Our target is the transcriptional regulator WhiB, a member of a family of small iron-sulfur proteins found in actinobacteria. The site we are looking at is mostly helical, with some loop residues alongside.

Here is the target sequence: MENWRDHAMCRDEDPDLFFPIGNTGPALVQTEQAKAICHRCPVQTRCLEWAMDTGQAIGVWGGTSEAERRSLQRRRARAGRTPG

And here is the starting binder, an antibody Fv: VH: EVQLLESGGGLVQPGGSLRLSCAASGFTFSSYDMSWVRQAPGKGLEWVSSIRSKRGRTYYADSVKGRFTISRDNSKNTLYLQMNSLRAEDTAVYYCARDYRDESYTYSKFAVWGQGTTVTVSS VL: QAVLTQPASLSASPGASASLTCTLRSGLNVDFYSIYWYQQKPGSPPQYLLRYFSDSDKQQGSGVPSRFSGSKDASANAGILLISGLQSEDEADYYCMIFDDLTDVFGGGTKLTVL

Folding the sequences together gives this model.
């Protein structure tokens, strides 16, 4: 569990980068910068799954905004209803 | 311009060793993660190993773990792959590839490749 | 138990479109992965084409024509490389790649023939 966090690229960055405040131009730029770090991260998918499983409401996690994660959760719920 | 040049390939017997080198030029080598990717004759691409620019963390495919060691010398702009206990299935063209740039907010993965160096493991 | 599955070959006519699939194994969800695409011509190293995560989160490789585009088919659990307006120079091997559990994993590749 904790092993994947040791590999995360965001540990080398200012943690506030991943928690933009607001939806203005500077916050949108900050969001894209945080996403770029996540896209180079070898544990991006583990981080995203963890954030969705634990319900992280704010911040950039696994290269995704809150709105993106809510969209993913809706798709995930539909996909999980009927295996096979 | 931006170039990666692999060397050190050759014919070796099973159980033998080789050290591959990748000379980098035309960019700030120390700012990039670097990787080795191989391709067996007539086969697809297989990632082998990567080394990060920050902290020098290394990662290996299960097929080479414990036998291969990736390293870099930023003062010489050179990436290395020490290959020990070579097997027939290690026969491939080995490519050096430039990975992500440290602290870049726009980049592409494996956007620069060398021409490869051939390793043949045969008795 | 291949992590990524690509059809071995695909043929399409000049000027038409080709849709190359990259299917993730059961247990992985394509929605959670960036899908990277590479082109390789005989005797040459691979070349990066693009990355696709979502329509709002994607990247075209430098110098790669806009007729190359990425997408996903969630119902098939697959990434898709769409090549429109096929040209003879598009004849090549195409590989997809993902990060999976600290490793880069390539698909087996699709040989695209333009006839």

Numbering runs sequentially along each chain. Binder residues carry VH or VL, and residues without a prefix belong to the target. Every structure and outcome here comes from a computer prediction, with nothing measured at the bench.

At the start, CDR-H2 lies against the stretch from D6 to D12, and CDR-H3 against the helix from Q33 to R40. VL covers H39 through M52 and reaches across to L72 and R75. We compare each candidate with the incumbent, the best design so far.

We begin with VH Y105G in CDR-H3, and predicted affinity is about the same. The tyrosine rests against Q33 and A36, whereas glycine only grazes A36, and VH Y100 also comes away from R40. Apparently this packing adds little overall. The starting design remains the incumbent.

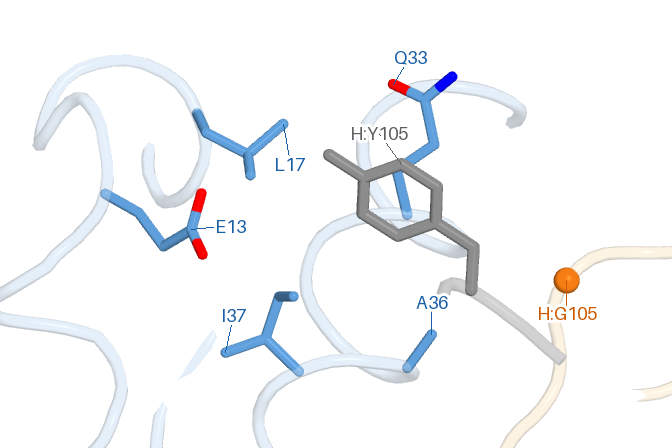
VH Y105G near Q33, A36 and I37, with the old side chain in gray, the new residue in orange and the target's residues in blue. Each close-up shows one of several predicted models, with close polar atoms joined by dashes; the description keeps to bonds found in a majority of the models.

Next, VH R52I in CDR-H2 comes with VL F53N in CDR-L2. This candidate is expected to be a weaker binder. In the incumbent, the arginine forms a salt bridge with D12, hydrogen-bonds to the H7 backbone and lies against M9, while the phenylalanine meets H39 and T64. Isoleucine cannot make those polar bonds, and asparagine has no ring. The candidate cannot be placed reliably on the target, and either replacement could be responsible.

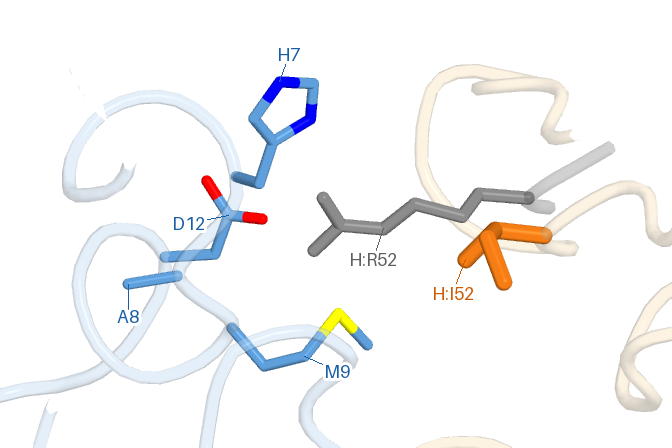
VH R52I beside H7, M9 and D12.

Pair VH S104K in CDR-H3 with VL D31T in CDR-L1, and predicted affinity is lower. The serine hardly reaches A36, but the aspartate touches L72 and pairs with the positive charge of R75. Losing that salt bridge may matter, as may finding room for a long lysine. We have no dependable structure of this complex and cannot separate the effects.

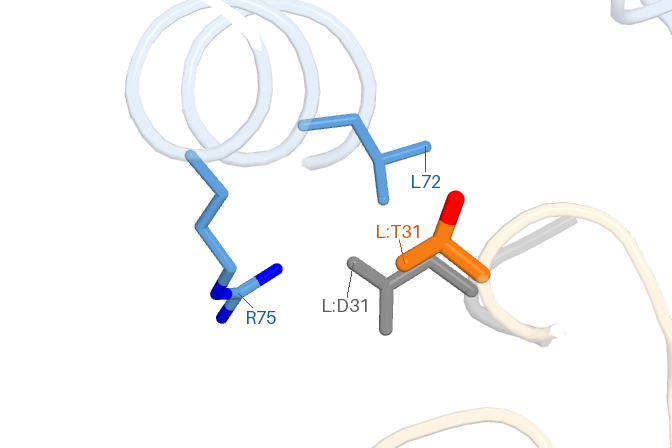
VL D31T beside L72 and R75.

With VH Y105F, we again expect a weaker binder. Only the hydroxyl is removed from the ring lying on Q33 and A36, yet the binding arrangement becomes uncertain. Remember that glycine also lacks that hydroxyl and is tolerated, so the contacts do not explain this result.

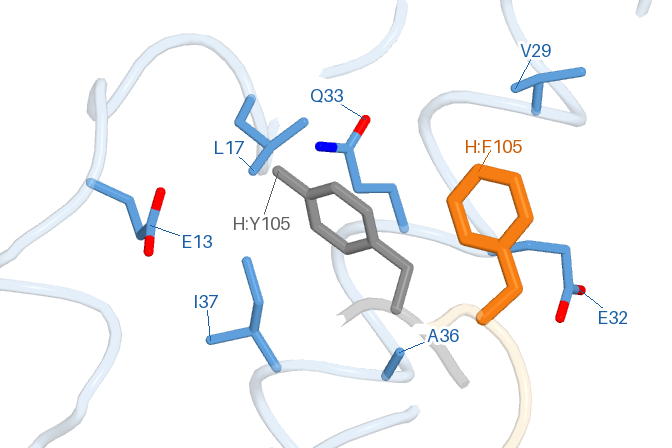
VH Y105F with E32, Q33, A36 and I37 nearby.

Now take VL F99K in CDR-L3. Predicted affinity is higher. Phenylalanine simply leans on P42, while lysine hydrogen-bonds to the backbone of H39 and C41, and to Q44. Where a helix gives way to a loop, backbone carbonyls are often left available, and an amino group on a flexible arm probably suits them well. Some contacts shift elsewhere, including the loss of the bond from VL S56 to E68. This candidate becomes the incumbent.

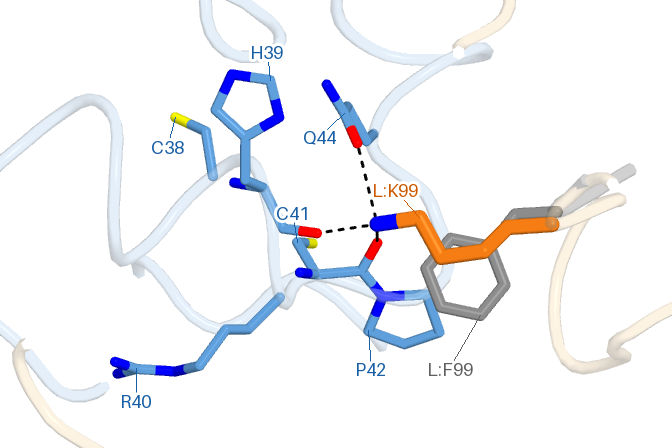
VL F99K among H39, C41, P42 and Q44.

On that background, VH K54N in CDR-H2 leaves predicted affinity essentially unchanged. Neither the incumbent's lysine nor the asparagine holds a consistent contact with the target. Nearby, VH D33 gains a salt bridge to R40 while VH R52 brings a like charge close to it, and these may offset each other. The lysine stays.

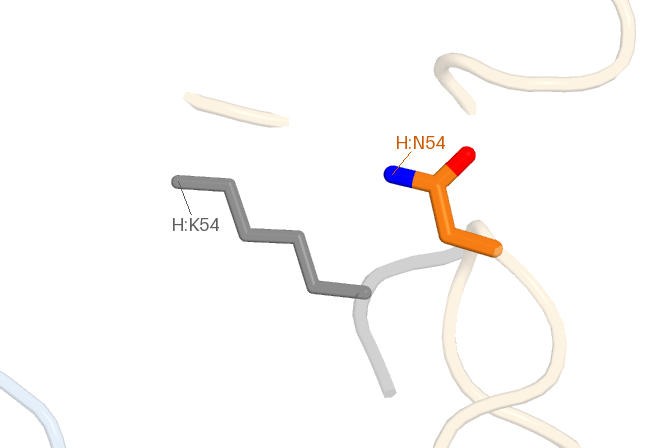
VH K54N, with the old binder laid onto the new pose and no target residue close enough to draw.

The next candidate changes neighbors in CDR-L3, VL D101E and VL L102I, and its predicted affinity is far lower. The aspartate has a salt bridge to R46 and touches M1, and the leucine nestles against M1, H7 and P42. No trustworthy arrangement emerges for the new pair. Since charge and hydrophobic character are preserved, the likely problem is length or shape, though we cannot say at which position.

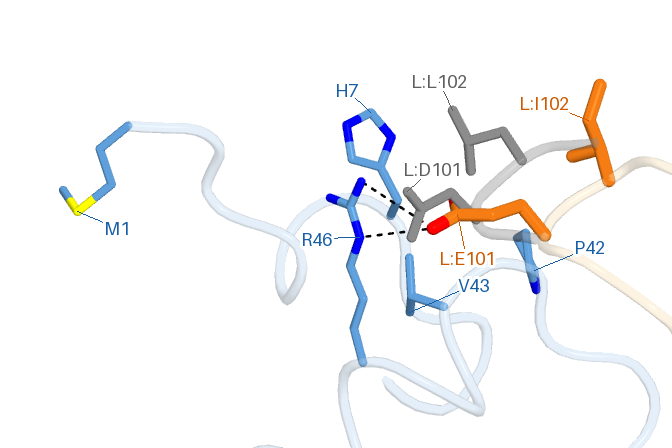
VL D101E and VL L102I with M1, H7, P42, V43 and R46.

What about VH R52H together with VL K99F, which restores the starting phenylalanine? It is expected to be a weaker binder. Histidine stays against M9 but lacks the hydrogen bond that the incumbent's arginine makes to the R40 backbone. Phenylalanine sits on C41 and P42, giving up the bonds to H39, C41 and Q44. That agrees with the earlier preference for lysine, although the histidine may contribute too.

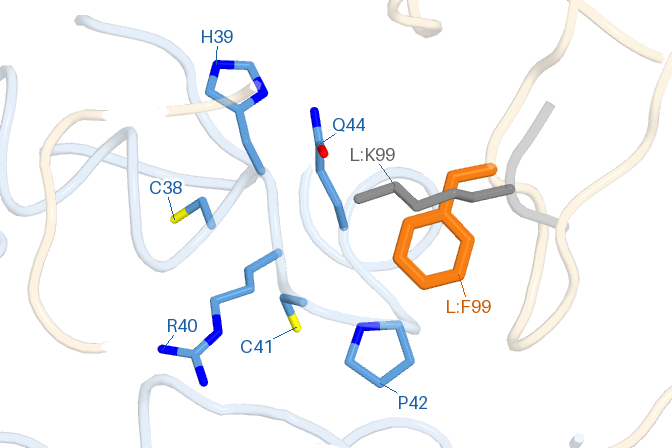
VL K99F among H39, C41, P42 and Q44.

Combining VH R101Y in CDR-H3 with VL F32L in CDR-L1 gives higher predicted affinity. At VH 101, both residues only brush R40. At VL 32, leucine keeps the backbone hydrogen bond to T45 and the packing against L48, E49 and M52, and also reaches L72. Meanwhile, R40 exchanges its salt bridge with VH D102 for hydrogen bonds to the backbone of VH D102 and VH S104. Leucine may fit its largely nonpolar patch better, and removing a positive charge near R40 may help, but neither is tested alone. Both replacements enter the incumbent.

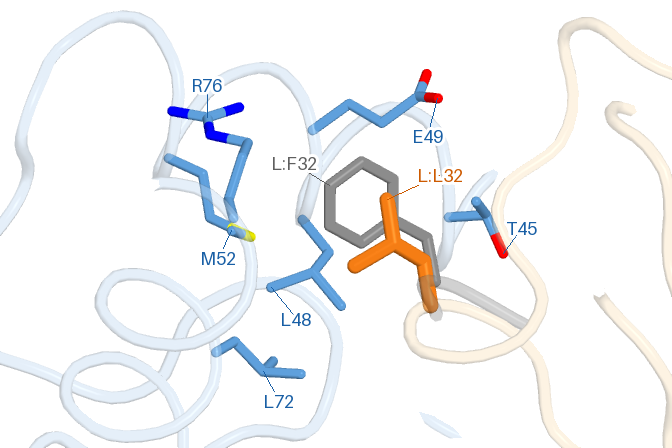
VL F32L against T45, L48, E49, M52 and L72.

Here is VL L102I by itself, and predicted affinity is lower. Isoleucine retains M1 and H7 but loses P42, and elsewhere VH Y105 slips off Q33. Branching closer to the backbone seems to spoil the fit. This suggests that isoleucine also accounts for part of the loss when it is paired with VL D101E.

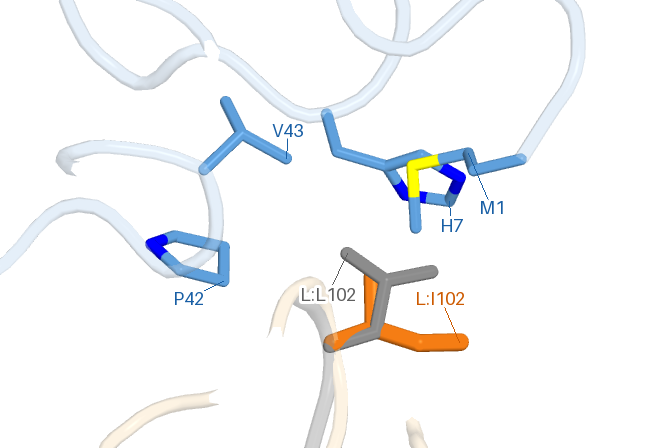
VL L102I beside M1, H7, P42 and V43.

Back in CDR-H3, VH Y100D makes no appreciable difference to predicted affinity. Tyrosine bonds to the H39 backbone and lies along R40, while aspartate finds no lasting partner. However, VH Y101 and VH Y107 now settle against R40, so neighboring rings plausibly cover for the missing one. The replacement is not carried forward.

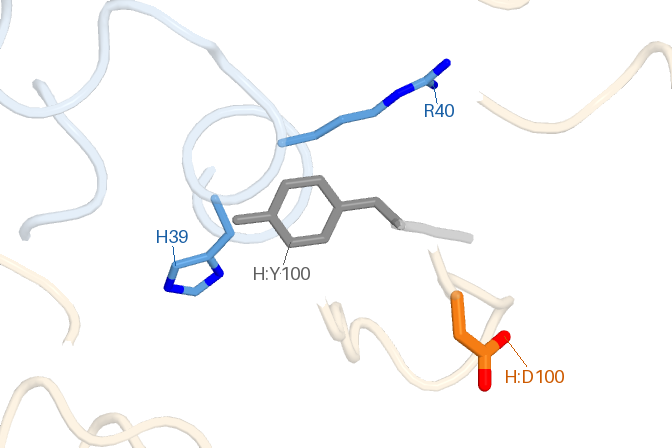
VH Y100D near H39 and R40.

In the same loop, VH D102F yields what we expect to be a weaker binder. Its backbone hydrogen bond to R40 survives, and the ring even adds contact with M9, so the contacts offer no clear explanation. Perhaps a negative charge near R40 is useful even without a direct salt bridge. Notice that extra contact need not improve a design.

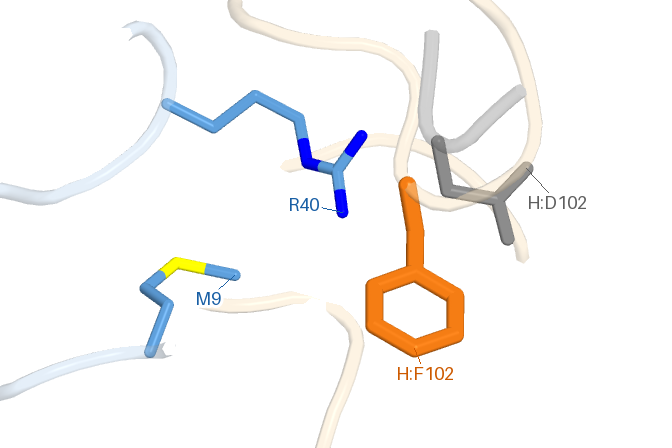
VH D102F near M9 and R40.

Now consider VH Y59I in CDR-H2 with VL F53D in CDR-L2. Predicted affinity is much lower. The tyrosine rests on H7 and P42, and isoleucine keeps hold of neither. The phenylalanine lies against T64, whereas aspartate merely skims H39 and Q44. Aromatic packing disappears on both chains, which probably explains the drop, though we cannot apportion it.

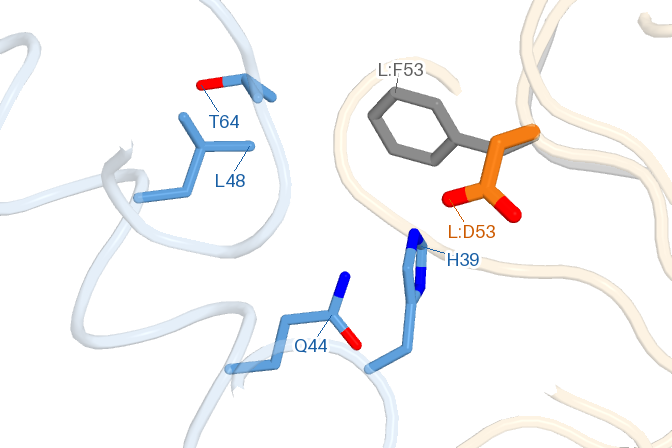
VL F53D with H39, Q44, L48 and T64.

The candidate carrying VL L102N is expected to be a far weaker binder. Asparagine still touches H7, and its backbone hydrogen-bonds to the backbone of P42, but leucine's packing against M1 and P42 is gone. Taken with the isoleucine result, this suggests that the spot needs both a nonpolar side chain and leucine's shape.

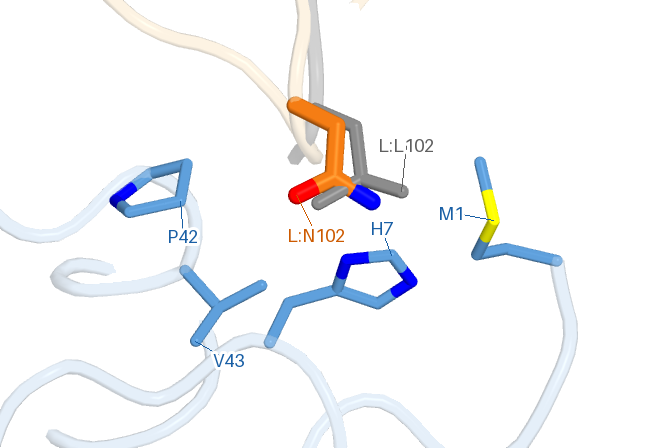
VL L102N beside M1, H7, P42 and V43.

Returning to CDR-H2 with VH R52Y, we find that predicted affinity is higher. Both the incumbent's arginine and the tyrosine lie against M9 and P42, so look at the surroundings. R40 gains a salt bridge with VH D33, a hydrogen bond with VH S53 and packing from VH Y107, while losing its contacts with VH Y100 and VH D102. A reasonable inference is that tyrosine preserves the packing and removes a positive charge unwelcome near R40. Isoleucine and histidine also remove that charge, but they come with other replacements on earlier backgrounds, so we cannot tell whether neutrality is enough. The tyrosine joins the incumbent.

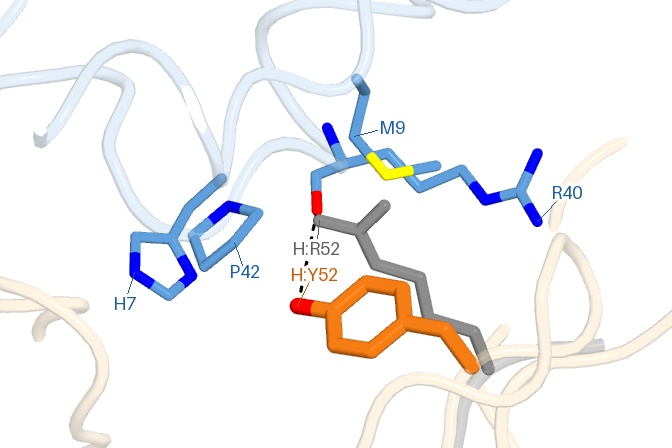
VH R52Y among H7, M9, R40 and P42.

For VH Y59Q combined with VH Y101G, predicted affinity is lower. VH Y59 hydrogen-bonds to H7 and presses against H7 and P42, while glutamine scarcely reaches H7. VH 101 makes only glancing contact either way, though glycine could loosen CDR-H3, whose contacts around R40 rearrange. The lost ring at VH 59 is the more visible suspect, but its effect is not isolated. The incumbent stands.

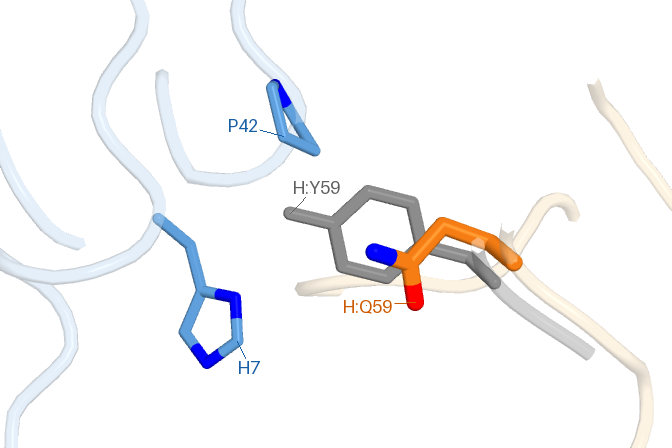
VH Y59Q beside H7 and P42.

The best design of the series therefore carries VH R52Y, VH R101Y, VL F32L and VL F99K, and it is expected to be a far stronger binder than the start.

Here is its sequence: VH: EVQLLESGGGLVQPGGSLRLSCAASGFTFSSYDMSWVRQAPGKGLEWVSSIYSKRGRTYYADSVKGRFTISRDNSKNTLYLQMNSLRAEDTAVYYCARDYYDESYTYSKFAVWGQGTTVTVSS VL: QAVLTQPASLSASPGASASLTCTLRSGLNVDLYSIYWYQQKPGSPPQYLLRYFSDSDKQQGSGVPSRFSGSKDASANAGILLISGLQSEDEADYYCMIKDDLTDVFGGGTKLTVL

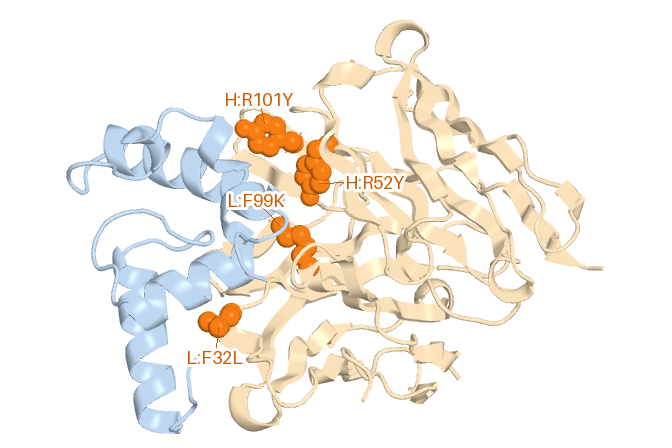
The whole final complex, with the target in pale blue, the binder in pale orange and the side chains that differ from the start as orange spheres.

So what does this target want from a binder? The clearest predicted preferences lie around H39 to Q44. The predictions favor lysine at VL 99 to donate hydrogen bonds, leucine at VL 102 to fit against H7 and P42, and tyrosine over arginine at VH 52, with VH D33 and VH S53 providing polar partners for R40.

With less certainty, because the replacements come in pairs, they favor aromatic rings at VH 59 and VL 53, tyrosine at VH 101, and leucine at VL 32 against L48, M52 and L72. The same caution applies to keeping the aspartates at VL 31 and VL 101, opposite R75 and R46.

VH 54 and VH 100 tolerate the replacements we have seen, and VH 105 accepts glycine. What the predictions advise against is phenylalanine at VH 102 or VH 105, removing the rings at VH 59 and VL 53 together, and putting a polar or differently branched side chain at VL 102.